# Designing a nanobody against a DUF1905 protein

The target is a DUF1905 domain-containing protein from Cryobacterium zongtaii.

Target sequence: MGPTFTFTTALWNTESMNAWVFVSLPADQSDEIRELTDGLRVGFGSQRVRVAINDSRWATSIFPESATGRFVLPVKKAIRQAEKIDVGDTATVTVELVL

Starting nanobody, numbered sequentially along the chain: QVQLVESGGGLVQPGRSLRLSCAASGYTIEDAIMAWYRQAPGKQRELVASILDSDETKYADSVKGRFTISRDNGKNTVYLQMNSLKPEDTAVYYCNVFLSDYWGQGTQVTVSS

Predicted complex (target, then binder):
Amino acid sequence: MGPTFTFTTALWNTESMNAWVFVSLPADQSDEIRELTDGLRVGFGSQRVRVAINDSRWATSIFPESATGRFVLPVKKAIRQAEKIDVGDTATVTVELVL
Amino acid sequence: QVQLVESGGGLVQPGRSLRLSCAASGYTIEDAIMAWYRQAPGKQRELVASILDSDETKYADSVKGRFTISRDNGKNTVYLQMNSLKPEDTAVYYCNVFLSDYWGQGTQVTVSS
């Protein structure tokens, strides 16, 4: 059972209509995650997580965004449809690190 | 040291196919979102295709149905299969770890009679 982080933020996408939809983790939580996982992350710095939004639970990864120093979390279409959220809406997200 | 090295570009006639490869070294790609971008002369770099660590994919409308992104985690390599090539696909194609500063050097694709 790894450290858990909860935040409320808006869903966003890149400027392309066919880009992925994300939420950004807050900068302070992103810094804490980076510190907690220093030396443990593989590859290009992604981190495995378990995610909860409302009734939806799934496993995925969070990915570093170089421009902001934040981690971002993809929110797939199936999740957005189940929770009735989309780009511009806010969601309360809980992320548990899988260490 | 992390490197992304594209290959497979070239000069082809319209309607033909090419397969681009992006070999990664230094780190594994299996937990990354990988992307192909392209940049034609005088134009801004544009996202062409991307693939999540789960292998879910997305494409620019201009290439949908013609291009396929895929990956082979065992070879640490991402591919772009480009079918039914058109002159407007002429560009330098870049491999990128999505939302990062990790870019390949690019490979030229030229589609002309």

The structures and outcomes described here are computed predictions, plausible but unconfirmed by experiment.

## 1. L52H and Y102D

What happens when the nanobody takes L52H in CDR2 and Y102D in CDR3? The design is predicted to bind far worse than the start, which remains the baseline.

Like the leucine, H52 lies against target W20, and it also meets target K76. D102 stays beside target F44, but offers a carboxylate in place of an aromatic ring. The pose shifts, and hydrogen bonds to target S46 and S61 disappear. Both mutations put more polar groups against aromatic surfaces, so either could be costly.

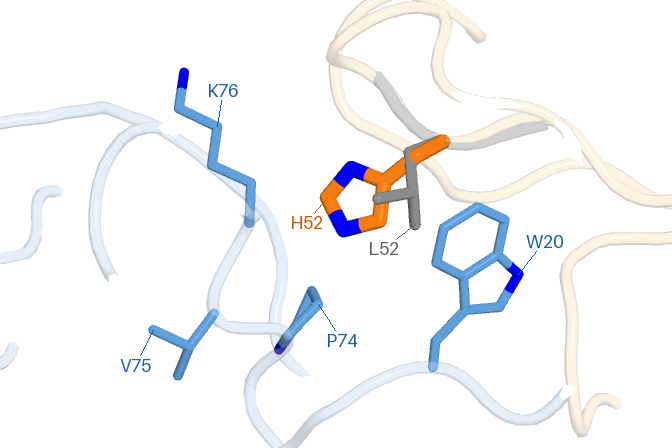
L52H near target W20 and K76, with the old binder laid onto the new pose, the old side chain gray, the new one orange and target residues blue. Here and below, any dashes link polar atoms that lie close in one sampled model; the text counts only contacts that most of the models share.

## 2. I29L and S100H

How does the binder fare with I29L in CDR1 and S100H in CDR3? It scores below the baseline, and neither mutation is kept.

I29 only grazes target F44, whereas L29 rests against it. S100 brushes target S66, whereas H100 contacts target P64 and hydrogen-bonds to its backbone. However, the backbone of binder D101 loses its hydrogen bond to S66, and binder K58 leaves target N18. These losses may outweigh the gains.

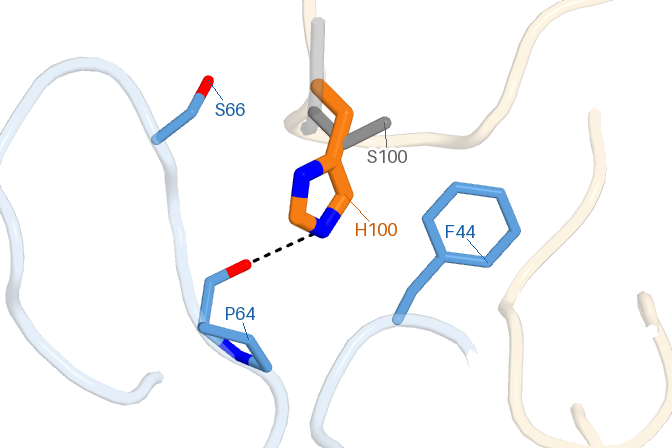
S100H with target F44, P64 and S66.

## 3. Y27F and D31P

What do Y27F and D31P do in CDR1? They are predicted to diminish binding, so the baseline stands.

Without the hydroxyl, F27 keeps target F44 but loses target G43. P31 touches target V42, giving up the backbone hydrogen bond that D31 makes to target S46, perhaps because proline restricts the backbone. Binder D101 also loses its bond to target S66.

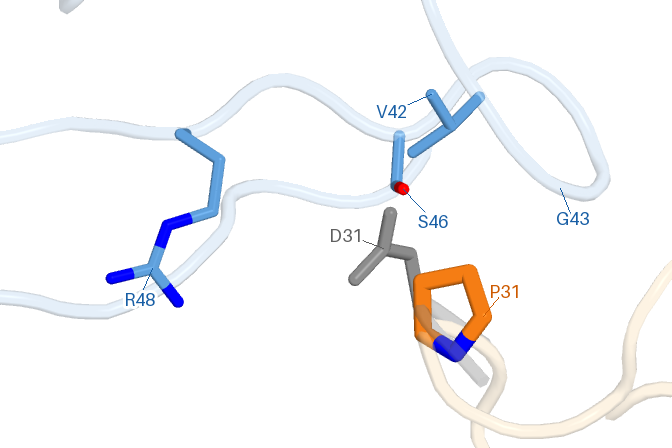
D31P with target V42, S46 and R48.

## 4. E56D and T57A

Where do E56D and T57A, neighbors in CDR2, leave the design? It is predicted to bind better and becomes the baseline.

The shorter acid at 56 keeps its contact with target W20 and adds target K77, hydrogen-bonding to that residue's backbone. Position 57 skims W20 before and after. The pose shifts, and binder D31 trades target S46 for T60 and S61. An acid plausibly suits this lysine-bearing stretch, though the two mutations cannot be credited separately.

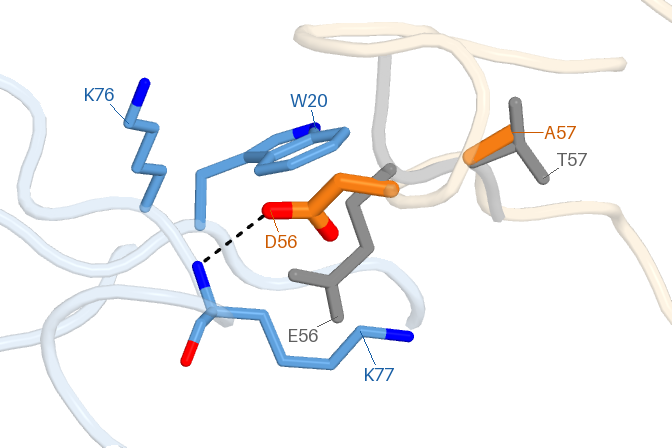
E56D and T57A near target W20, K76 and K77, with the old binder laid onto the new pose.

## 5. A32F and I33M

What follows from A32F and I33M in CDR1? The design scores far below the new baseline and is dropped.

A32 touches target F63, and the much larger F32 also reaches target F44 and S46. M33 keeps isoleucine's contacts with target W20 and F22 and adds F63. Yet the pose moves, separating binder Y27 from F44 and binder D31 from target T60 and S61. The bulk at 32 may be displacing the loop.

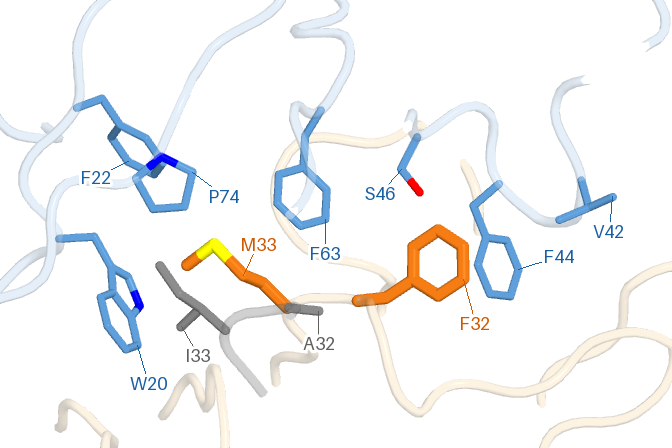
I33M and A32F among target W20, F22, F44 and F63.

## 6. I33P

How does CDR1 respond to I33P alone? By the model, the nanobody is less likely to bind, so isoleucine stays.

Proline retains target W20 and F22 and gains F63, but binder D31 loses its hydrogen bond to the backbone of target S61. Since the nonpolar contacts survive, the cost may lie in proline's constraint on the backbone.

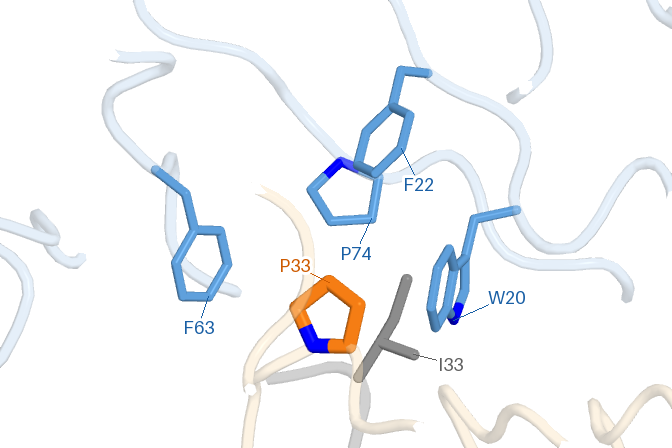
I33P with target W20, F22, F63 and P74.

## 7. D53P

And what does proline do in CDR2, as D53P? It is predicted to boost binding and joins E56D and T57A in the baseline.

D53 forms a salt bridge with target K76, while P53 sits against target F63. In the shifted pose, binder V2 regains target F44, binder I33 regains F63, and binder D31 recovers its backbone bond to target S46. A compact, rigid ring seems to seat the loop well enough to repay the lost salt bridge.

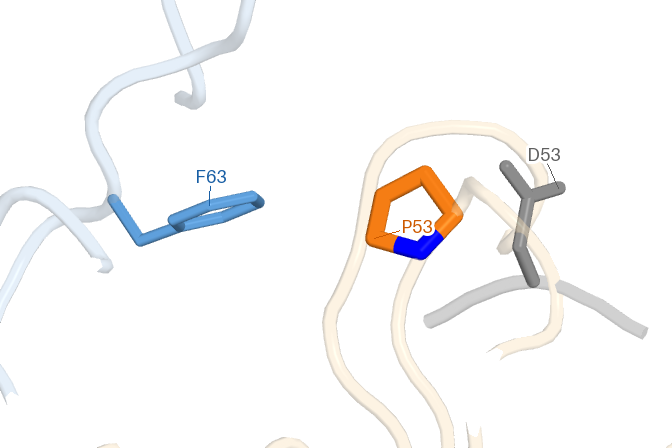
D53P beside target F63, with the old binder laid onto the new pose.

## 8. A57L and L99M

What comes of pairing A57L in CDR2 with L99M in CDR3? The design is predicted to bind worse, and both are discarded.

Leucine at 57 makes only glancing contact with target W20, as alanine does. M99 preserves leucine's contacts with target F22 and E65 and the backbone bond to target S66, while extending to target W12 and V72. These contacts do not explain the decline.

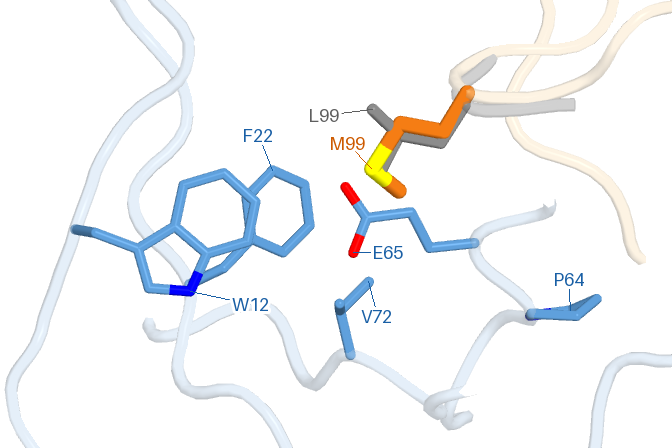
L99M with target W12, F22, E65 and V72.

## 9. I33F and S54D

How do I33F in CDR1 and S54D in CDR2 compare with the baseline? The design scores above it, and both mutations carry forward.

I33 touches target F22 and F63, while F33 spans these and W20. S54 hardly reaches target K76, but D54 forms a salt bridge with it. Binder L52 also gains target F63 and P74. Fuller coverage of the aromatic patch and charge pairing could each contribute.

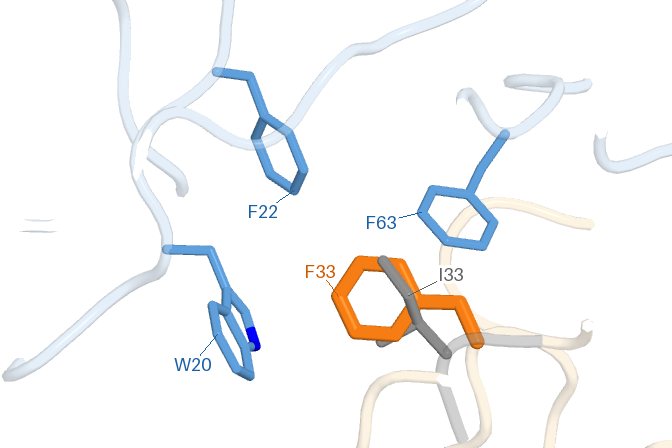
I33F with target W20, F22 and F63.

## 10. D54Q and L99N

What is the effect of two amides, D54Q in CDR2 and L99N in CDR3? They are predicted to diminish binding sharply and are not kept.

Neutral Q54 loses the salt bridge to target K76 and merely grazes target T60 and S61. Binder D56 also loses its packing against target W20 and K76. N99 keeps leucine's contact with target E65 and backbone bond to S66, though binder D101 loses its own bond there. The missing charge at 54 and the added polarity at 99 are both plausible causes.

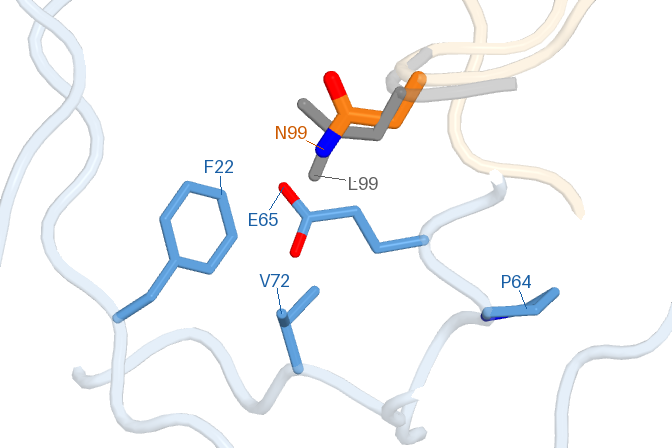
L99N with target F22, P64, E65 and V72.

## 11. Y27S and D31L

What changes with Y27S and D31L in CDR1? The design scores about level with the baseline, which stays.

S27 retains tyrosine's contacts with target G43 and F44 and adds a hydrogen bond to the G43 backbone. L31 exchanges aspartate's salt bridge to target R48 for packing against R48 and target V42, keeping the backbone bond to target S46. Gains and losses may cancel.

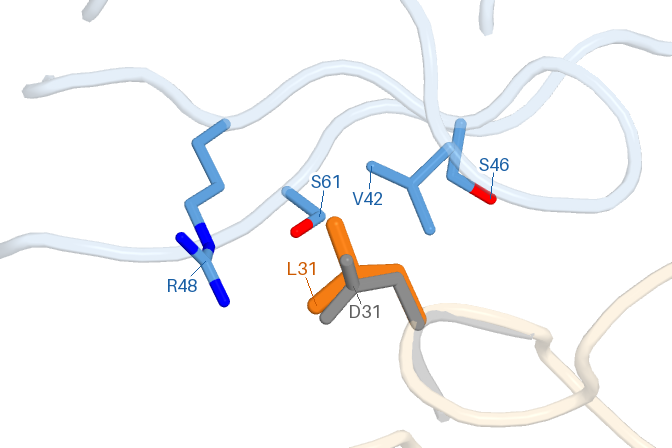
D31L with target V42, S46 and R48.

## 12. D31N and F33M

How about D31N with F33M, both in CDR1? Predicted binding is essentially unchanged, and so the baseline holds.

N31 lacks the salt bridge but still touches target R48, keeps the backbone bond to target S46, and adds hydrogen bonds to S46 and target S61. M33 covers target W20, F22 and F63 just as phenylalanine does, suggesting that a large nonpolar side chain can serve here without being aromatic.

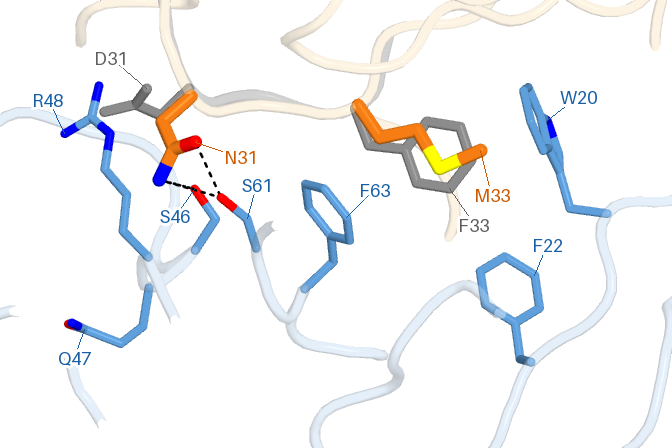
D31N and F33M with target W20, F22, S46, R48, S61 and F63.

## 13. D31G and A57G

What do two glycines bring, D31G in CDR1 and A57G in CDR2? The model makes this design less likely to bind, and it is set aside.

G31 keeps the backbone bond to target S46 but cannot pair with target R48. G57 loses alanine's faint contact with target W20, and neighboring binder D56 no longer lies against W20 or target K76. Binder T28 and E30 gain backbone bonds to target G43, but added loop flexibility may cost more than these repay.

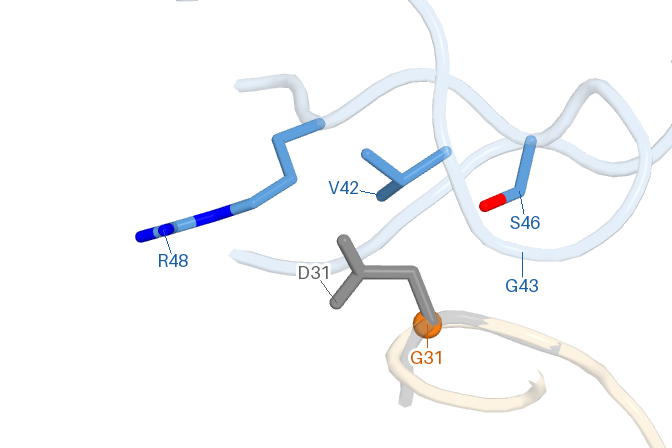
D31G with target G43, S46 and R48.

## 14. D31E

Does lengthening the CDR1 acid through D31E matter? The design scores about the same, so aspartate stays.

Glutamate keeps both the backbone bond to target S46 and the salt bridge to target R48, and adds packing against that arginine. This site appears to accommodate either length.

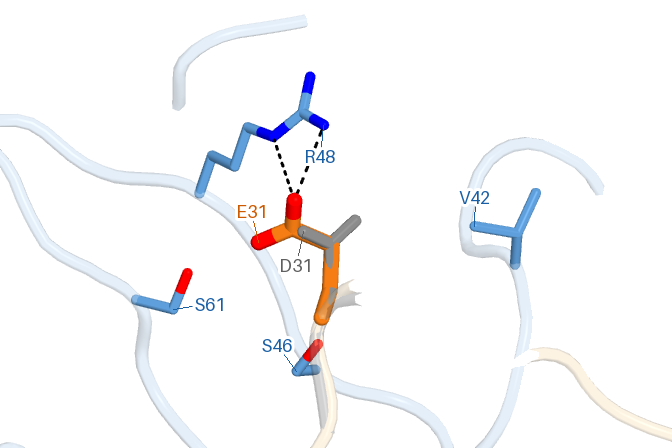
D31E with target V42, S46, R48 and S61.

## 15. P53I and A57G

How does CDR2 take P53I together with A57G? The design is predicted to bind far worse, leaving the baseline in place.

I53 contacts target F63 as proline does, while G57 loses the light touch on target W20. Binder D56 loses its packing and salt bridge with target K76. Removing proline and adding glycine may both loosen the loop that positions this acid.

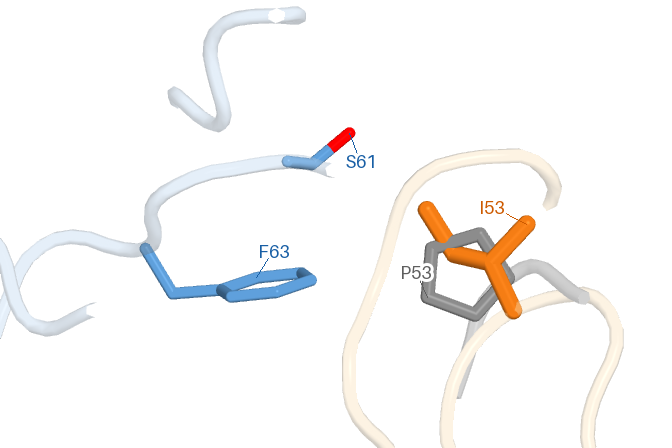
P53I with target S61 and F63.

## 16. F33D and V97I

What results from F33D in CDR1 and V97I in CDR3? The design scores far below the baseline and is rejected.

In the baseline, F33 lies among target W20, F22 and F63, and V97 meets target F44. The model cannot place the mutant reliably, so its contacts are unknown. Burying a charge among aromatic rings is a likely penalty, although extra bulk at 97 could contribute.

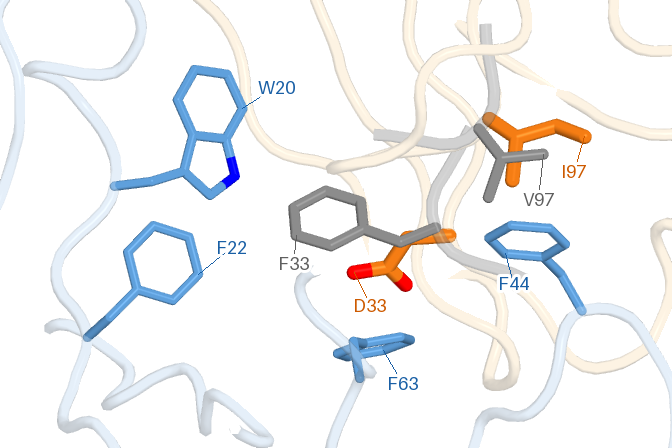
F33D and V97I with target W20, F22, F44 and F63.

## The final design and what the target favors

The best overall is design 9, which carries I33F, D53P, S54D, E56D and T57A. It is predicted to bind far better than the start, and the model is confident in its interface.

Final sequence: QVQLVESGGGLVQPGRSLRLSCAASGYTIEDAFMAWYRQAPGKQRELVASILPDDDAKYADSVKGRFTISRDNGKNTVYLQMNSLKPEDTAVYYCNVFLSDYWGQGTQVTVSS

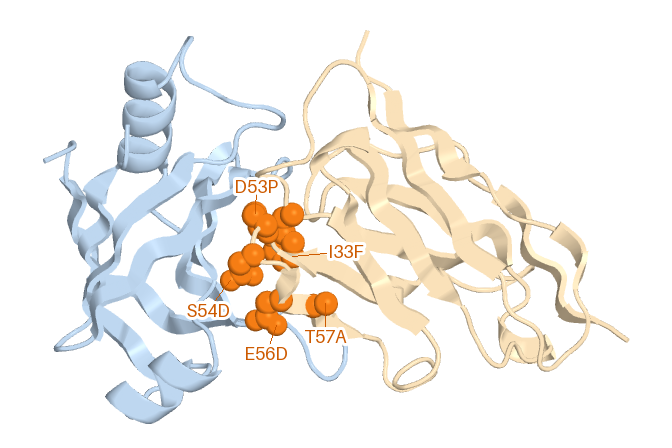
The whole final complex, with the target pale blue, the binder pale orange and side chains that differ from the start as orange spheres.

The predictions favor nonpolar cover for the target's aromatic patch of W20, F22 and F63. The binder supplies it with a large hydrophobic residue at 33 (phenylalanine, or possibly methionine), leucine at 52 and proline at 53. Only that proline's benefit is isolated by a single mutation. Beside the patch, aspartates at binder 54 and 56 pair with target K76.

Binder V2, Y27, V97 and Y102 surround target F44. Binder F98 meets target T14 and F22, while the backbones of binder L99 and D101 hold target S66. Binder position 31 bonds through its backbone to target S46 and appears tolerant of side chains that still reach target R48.

The predictions disfavor designs that put charged or polar groups at binder 33, 52, 99 or 102, bulk at 32, proline at 33 or glycine at 57, or that remove the acid at 54. Most of these warnings come from paired mutations, so individual blame is uncertain. Extra contacts alone are a poor guide: the favored arrangement holds the aromatic packing, charge pairs and backbone hydrogen bonds together.